# A nanobody against archaeal ribosomal protein uL29

A surface that mixes charged and oily side chains poses a chemical problem: a binder must cover the hydrocarbon without leaving charges stripped of water and unpaired. The site on the archaeal large ribosomal subunit protein uL29 was of this kind, with helices rich in glutamate and lysine beside a largely nonpolar N-terminal segment. Every structure and outcome here was a computed prediction, and none was measured in a laboratory.

Target sequence: MVLLRNSEIMEMSEKVMQEKLIEMRKELLTEYTKLSAGGVAENAGKLSEMKKTIARIKTIGGIKGYKING

Starting nanobody: QVQLQESGGGLVQPGGSLRLSCAASGLVDSILDVGWFRQAPGKEREFVAMISWKGGSTDYADSVKGRFTISRDNGKNTVYLQMDSLKPEDTAVYYCAANGDVLGSFRSASSYSSWGQGTQVTVSS

Backbone model:
């Protein structure tokens, strides 16, 4: 899998950024639910990468003046 | 699994139009993004356009902005690429592709796990 790059985030529209945040938040909630049920952190790298990507989208959206909820 | 089938390719004069279709079947609820890519002889596949499956948000390569429009039929599992003002440099095999991973790059062909067989578009003077 090729991870989403900063250059791609910079070319996203506000609507695309919002949709990606929603999908990433859904996936993140799913992973936290597994951990709460006593699961092992087999997906720790994925969890970390999702958090990093969310932060990058919010940072770039803020620089562009977008209002991104998530 | 997602299966994709393109149609609508053909021969057209410069300045003409074509509409490509990409019909999706199988586990279509797993799709996050559908993209169109193209490959001219001797070149790598290049990104053309993307539409998000649920929200309908779009993105385009600079070379096709203002000329191509990607859309999805709400009642069908079909994505369209309307190609207007076609140029000889648009000649290529056009592929549709589906991406189901939230972390995947939508502009990178290697992020797409499901691919159609391709449809030839030829713009000849």
């Amino acid at each position: 899998m090729v991870l989403l790059r900063n250059s791609e985030i910079m070319e996203m529209s506000e609507k695309v950024m919002q949709e990606k945040l929603i999908e990433m938040r859904k996936e993140l909630l799913t992973e936290y639910t597994k951990l709460s049920a006593g699961g092992v952190a087999e997906n720790a790298g994925k969890l970390s990468e999702m958090k990093k990507t969310i932060a990058r989208i919010k940072t770039i959206g803020g620089i562009k003046g977008y209002k991104i909820n998530g | 699994q997602v299966q994709l089938q393109e149609s609508g390719g053909g021969l057209v004069q410069p300045g003409g139009s074509l509409r490509l279709s990409c019909a999706a079947s199988g586990l279509v609820d797993s799709i996050l993004d559908v993209g169109w890519f193209r490959q001219a002889p001797g070149k790598e596949r290049e990104f053309v356009a993307m539409i998000s499956w649920k929200g309908g948000s779009t993105d385009y390569a600079d070379s096709v902005k203002g000329r191509f429009t990607i859309s999805r039929d709400n009642g069908k599992n079909t994505v369209y690429l309307q190609m207007d003002s076609l140029k000889p440099e648009d000649t290529a095999v056009y592929y549709c592709a589906a991406n189901g991973d939230v972390l995947g790059s939508f502009r990178s062909a290697s992020s797409y796990s499901s691919w159609g067989q391709g449809t030839q578009v030829t713009v000849s003077s």

Residues were numbered sequentially along each chain, without an antibody numbering scheme. Each mutant was made from, and compared with, the best design up to that point, called the working design. All mutations were in the binder.

## CDR2 and the charged helix

The first mutation was p.Ser57Val. The serine lay against target Lys15 and Val16 and hydrogen-bonded to Glu19. The prediction placed the mutant level with the starting design, which was retained. Valine packed on all three residues without the hydrogen bond, so nonpolar contact apparently made up for the hydroxyl.

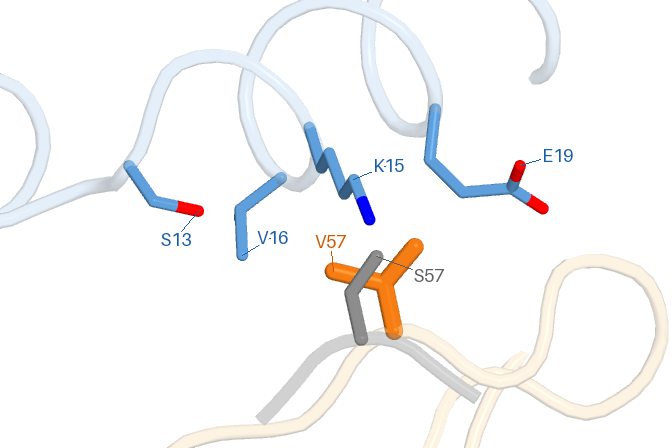
The p.Ser57Val site near target Lys15, Val16 and Glu19, with the old side chain gray, the new one orange and target residues blue. Here and below, any dashes link polar atoms that lie close in one sampled model; the text follows the consensus of the predictions, so the two can differ.

The mutation p.Ser57Ala replaced the same serine, and its bond to target Glu19, with a smaller residue. Modelling suggested enhanced recognition, and this became the working design. Alanine touched the same residues as valine had, so a methyl group probably fitted this spot more comfortably than a branched side chain.

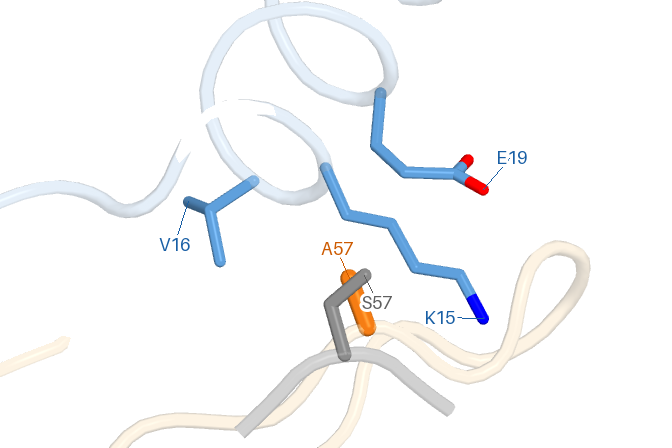
The p.Ser57Ala site with target Lys15, Val16 and Glu19.

Next came p.Ser52Lys, at a serine that now only grazed target Glu19 and Glu23. Following this mutation, the binder was expected to bind more tightly, and it was carried forward. Lysine lay along both glutamates and formed a salt bridge with Glu23. Binder Val102 gained a backbone hydrogen bond to target Lys20, while binder Asp33 and Phe106 lost their salt bridge and packing, respectively, with that lysine. Reaching the acidic patch seemingly outweighed these losses and the nearby positive charge of Lys20.

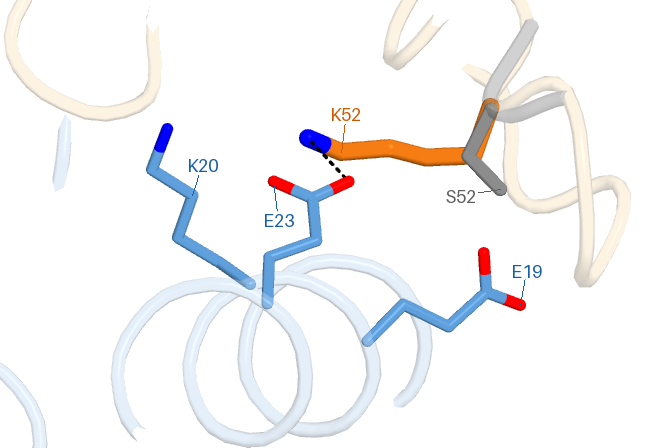
The p.Ser52Lys site with target Glu19, Lys20 and Glu23.

## Side chains and backbone across the three loops

In CDR3, p.Ser113Ala altered a residue with no stable target contact. The mutant was predicted to stand level with the working design and was not kept. Alanine made no lasting contact either, which probably explained the indifference.

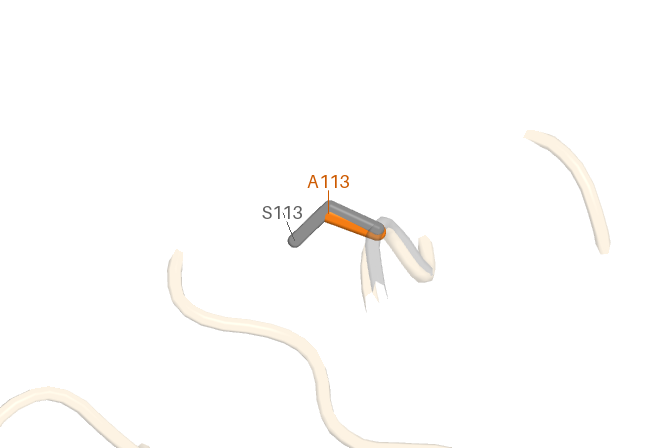
The p.Ser113Ala site, with no target residue close enough to draw.

A double mutant combined p.Leu32Trp, where leucine rested on target Glu23, with p.Phe106Tyr, where the ring lay on target Met12 and Val16. The model indicated unchanged recognition, and neither was adopted. Tryptophan also reached target Lys26 and tyrosine kept the ring's partners, but binder Arg107 lost its salt bridge to target Glu11. Gains and losses may have cancelled.

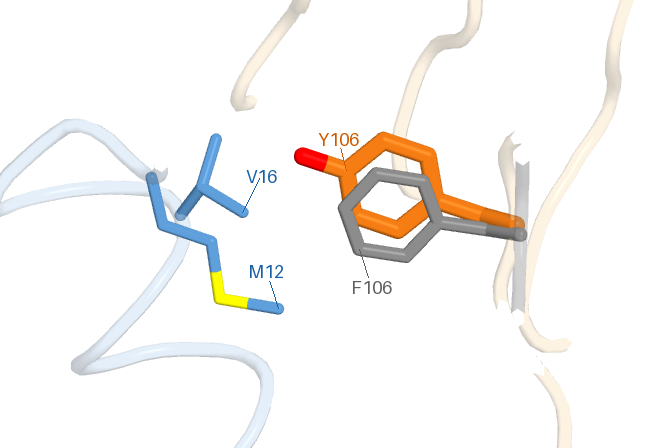
The p.Phe106Tyr site with target Met12 and Val16.

The mutation p.Ala109Pro affected another CDR3 residue without a steady partner. The mutant was expected to bind about as tightly as the working design, which stayed in place. Proline also remained off the target, and the loop apparently tolerated its rigidity.

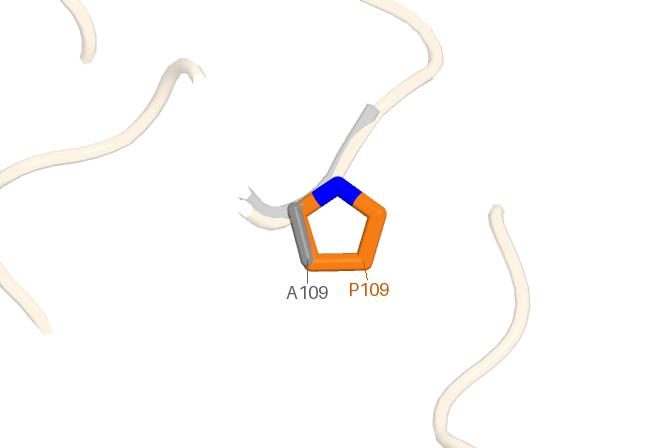
The p.Ala109Pro site, with no target residue near enough to show.

In CDR2, p.Lys54Gln neutralized a lysine that had no persistent contact in the working design. The computed ranking was about the same, and the mutation was dropped. Glutamine found no partner, and the Arg107 bridge to target Glu11 again disappeared, suggesting that neither this charge nor that bridge was decisive.

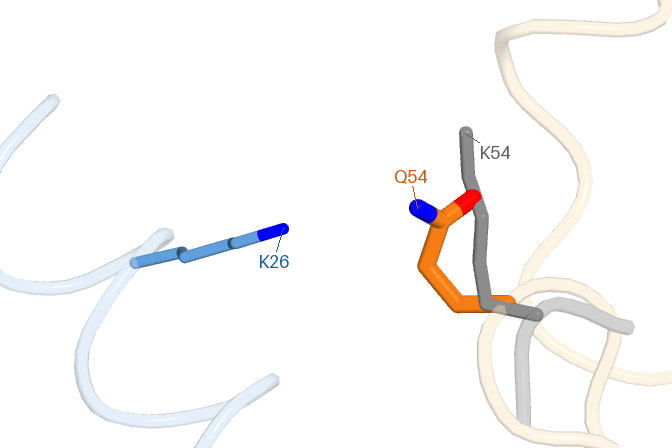
The p.Lys54Gln site with target Lys26.

Nearby, p.Gly56Pro replaced a glycine that brushed target Lys15 and Glu19. Modelling suggested hindered recognition, so glycine stayed. Proline only skimmed Glu19, and its ring may have denied the turn a backbone shape that glycine allowed.

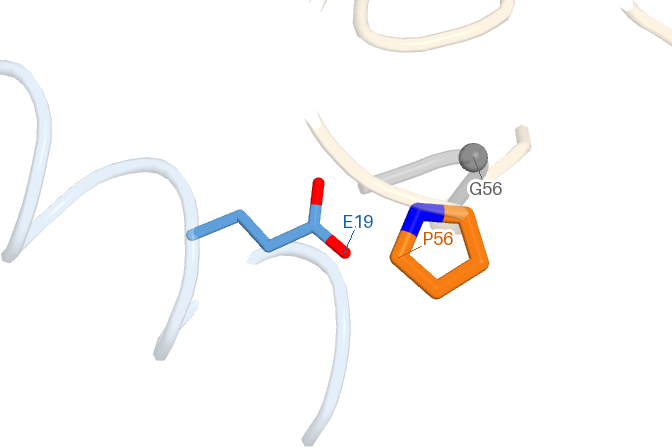
The p.Gly56Pro site with target Glu19.

Another mutant paired p.Leu32Trp, at the contact with target Glu23, with p.Gly100Glu, at a glycine lacking any steady contact. Weaker binding was predicted, and the pair was set aside. Tryptophan still lay on Glu23, and glutamate found no partner. Added negative charge near an acidic helix could have been responsible, but neither mutation was tested alone.

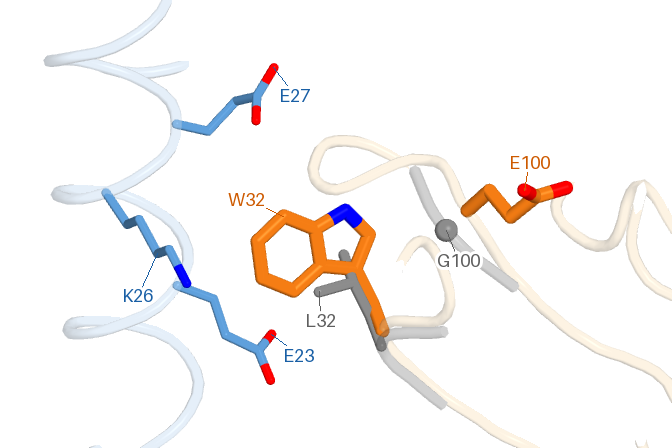
The p.Leu32Trp and p.Gly100Glu sites with target Glu23, Lys26 and Glu27.

The mutations p.Gly55Asp and p.Leu103Phe were made together. The Gly55 backbone hydrogen-bonded to target Lys15, while Leu103 paired its backbone with target Leu4 and packed on Lys46, Glu49 and Met50. The prediction put this mutant far below the working design, and it was discarded. No reliable binding arrangement emerged, so a strained turn could not be distinguished from an ill-fitting aromatic ring.

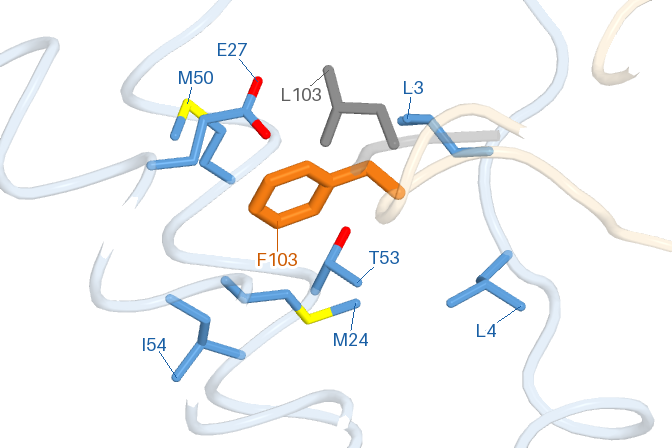
The p.Leu103Phe site with target Leu3, Leu4, Met24, Glu27 and Met50.

The pair p.Gly56Glu and p.Gly104Pro removed glycines that lightly touched the target, the former at Lys15 and Glu19, the latter at Met1, Val2, Leu4 and Lys20. Modelled recognition was severely impaired, and both glycines were retained. The binder could not be placed with confidence. Either loop might have needed glycine's compactness or flexibility.

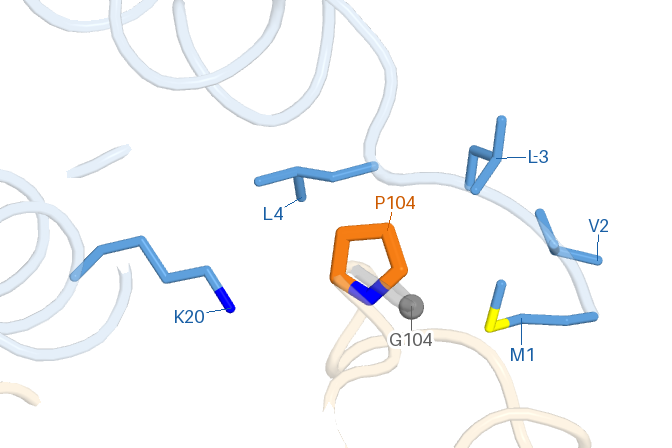
The p.Gly104Pro variant laid onto the earlier design's pose, with target Met1, Val2, Leu3, Leu4 and Lys20.

The mutations p.Leu32Val and p.Lys52Arg changed the leucine resting on target Glu23 and the lysine salt-bridged to it. Much weaker binding was expected, and neither was kept. The model settled on no dependable complex. Preserving hydrophobicity and charge was apparently insufficient, although the loss could not be assigned to either mutation.

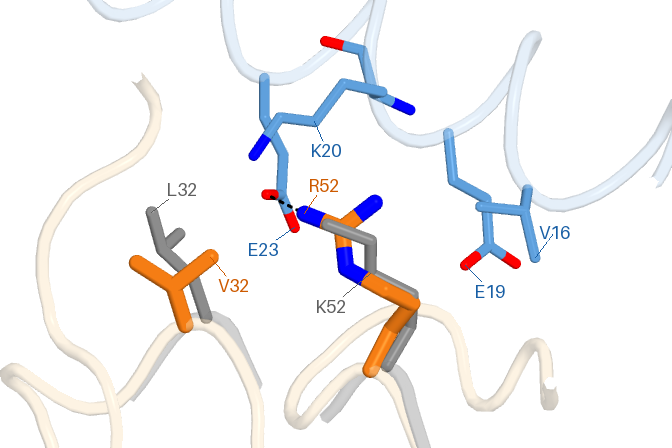
The p.Lys52Arg and p.Leu32Val sites with target Val16, Glu19, Lys20 and Glu23.

## CDR1 and CDR3 between the helices and the N-terminus

On its own, p.Leu32Ala shortened the side chain covering target Glu23. The computed ranking fell below that of the working design, so leucine remained. Alanine scarcely reached Glu23, and binder Val102 and Ser105 lost packing on target Met50 and Val2, respectively. The position probably needed enough length to lie against the glutamate's hydrocarbon stem.

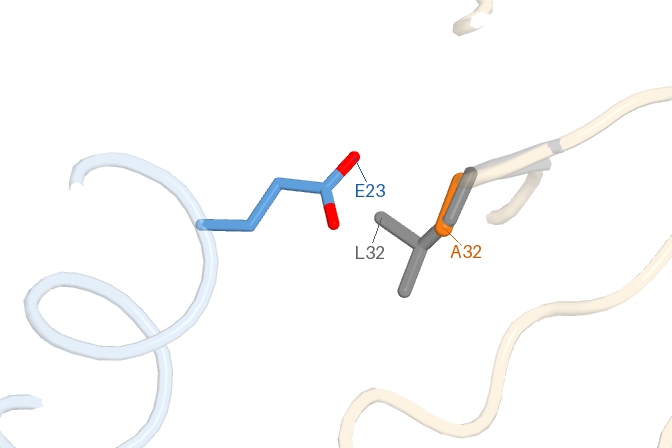
The p.Leu32Ala site with target Glu23.

The mutation p.Val102Met lengthened a residue that packed on target Met24, Glu27 and Met50 and hydrogen-bonded through its backbone to Lys20. Modelling suggested poorer recognition, and valine was kept. Methionine preserved the hydrogen bond but exchanged the Met50 contact for one with Glu23. A compact, branched side chain likely suited this space better.

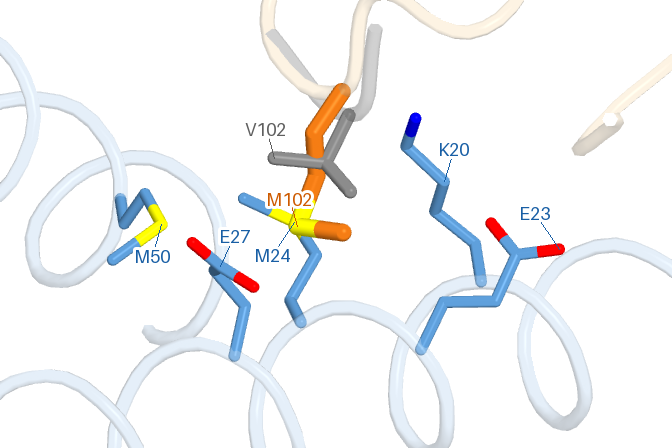
The p.Val102Met site with target Lys20, Glu23, Met24, Glu27 and Met50.

With p.Ser105Leu, the change fell on a serine that hydrogen-bonded to target Glu8 and both packed and paired backbones with Val2. The mutant was predicted to bind far less tightly and was rejected. Leucine touched target Val2, Leu4 and Glu8, but the serine's hydrogen bonds vanished, as did the backbone pairing of binder Leu103 with Leu4. Its bulk probably pushed the two chains out of alignment.

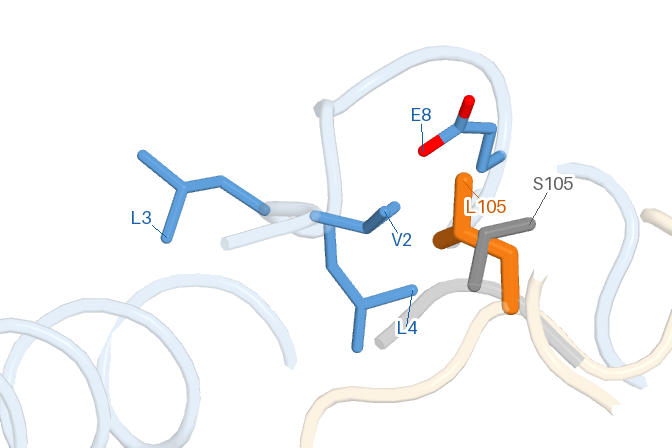
The p.Ser105Leu site with target Val2, Leu3, Leu4 and Glu8.

The mutation p.Leu103Pro replaced the residue linking the target's Leu4 backbone to its Lys46, Glu49 and Met50. The prediction ranked it far beneath the working design, which stood. No credible binding mode was found. Proline lacks both an amide hydrogen and leucine's reach, so it may have disrupted pairing and packing together.

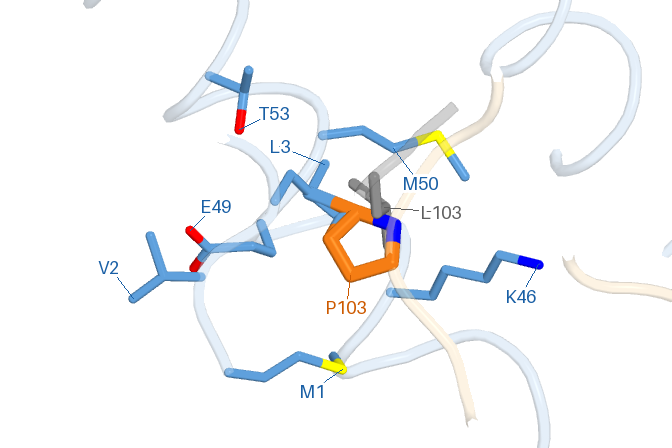
The p.Leu103Pro site with target Val2, Leu3, Lys46, Glu49 and Met50.

A further mutant joined p.Asp33Asn, at an aspartate close to the like charge of target Glu23, with p.Leu103Val, at that same linking leucine. The model indicated sharply reduced recognition, and the pair was abandoned. The binder's placement was again uncertain. All the Leu103 replacements had fared badly, consistent with a need for leucine's shape, though Asn33 could also have contributed.

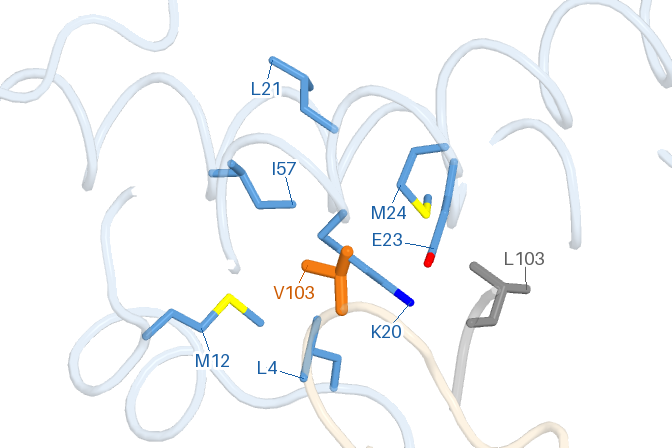
The p.Leu103Val variant laid onto the earlier design's pose, with target Leu4, Met12, Lys20 and Met24.

The mutation p.Asp101Tyr put an aromatic ring where aspartate lay against target Met1. Far weaker binding was predicted, and aspartate stayed. No trustworthy complex resulted, and the modest original contact did not explain so large a loss.

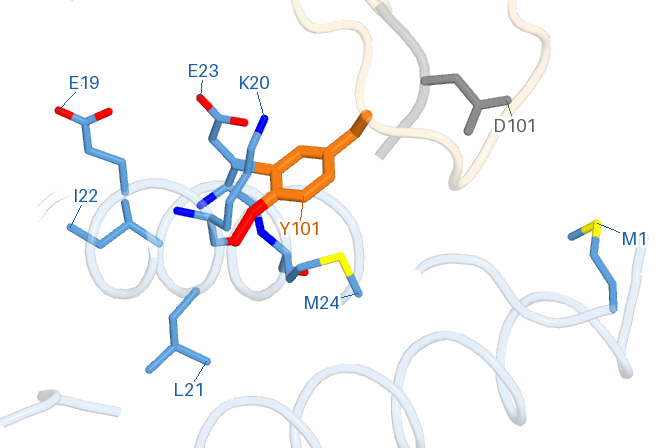
The p.Asp101Tyr site with target Met1, Lys20, Glu23 and Met24.

The mutations p.Phe106Tyr and p.Ser108Arg altered the ring on target Met12 and Val16 and a serine packed on target Val2. The prediction placed this mutant above the working design, and both were adopted. Tyrosine kept the ring's contacts. Arginine retained Val2, hydrogen-bonded to the target's Leu3 backbone and formed a salt bridge with Glu8. The binder's Met50 gained packing on target Val16, while binder Ser105 lost its hold on Val2. The arginine's new bonds offered a plausible explanation, but its effect was never separated from the tyrosine's.

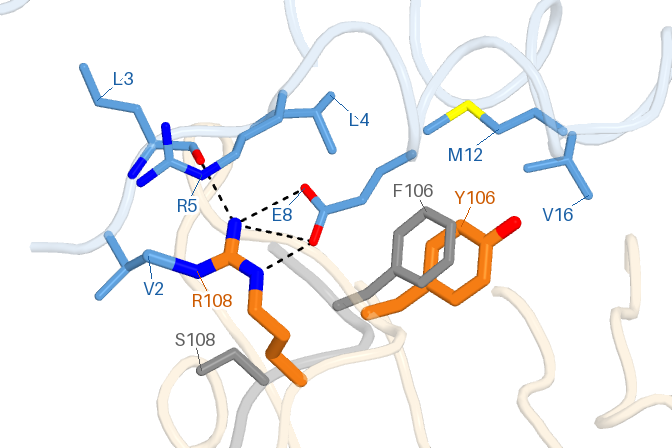
The p.Ser108Arg and p.Phe106Tyr sites with target Val2, Leu3, Glu8, Met12 and Val16.

## The assembled interface

The best design carried p.Ser52Lys, p.Ser57Ala, p.Phe106Tyr and p.Ser108Arg. It was predicted to be far better than the starting nanobody, with moderate confidence in the modelled interface.

Final nanobody: QVQLQESGGGLVQPGGSLRLSCAASGLVDSILDVGWFRQAPGKEREFVAMIKWKGGATDYADSVKGRFTISRDNGKNTVYLQMDSLKPEDTAVYYCAANGDVLGSYRRASSYSSWGQGTQVTVSS

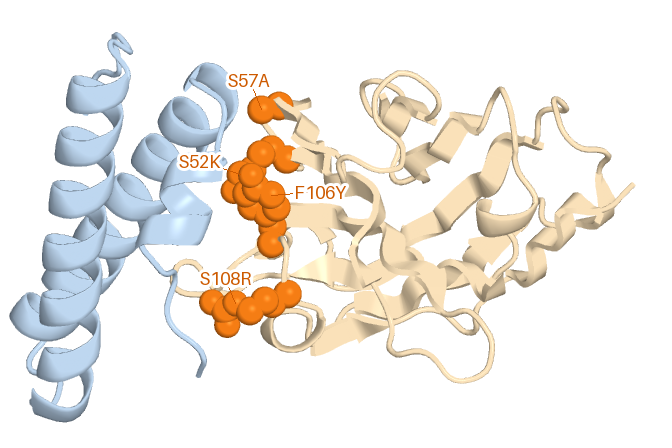
The final complex, with the target pale blue, the binder pale orange and side chains that differ from the start shown as orange spheres.

The predictions favored a CDR3 that gripped both the target's N-terminal segment and its helices. This meant compact valine at binder position 102, leucine at 103 pairing with target Leu4 and packing on Met50, and a small hydrogen-bonding residue at 105 facing Glu8. The best design also had an aromatic ring at 106 over target Met12 and Val16, and arginine at 108 reaching Glu8. Along the charged helix, the predictions favored lysine at binder position 52 and a side chain of at least leucine's reach at 32, both against target Glu23, with alanine at 57.

They disfavored proline at binder positions 56 and 103, greater bulk at 101, 102 and 105, and trimming Leu32. Glycines 55, 100 and 104 also seemed best left alone, although that evidence came only from double mutants.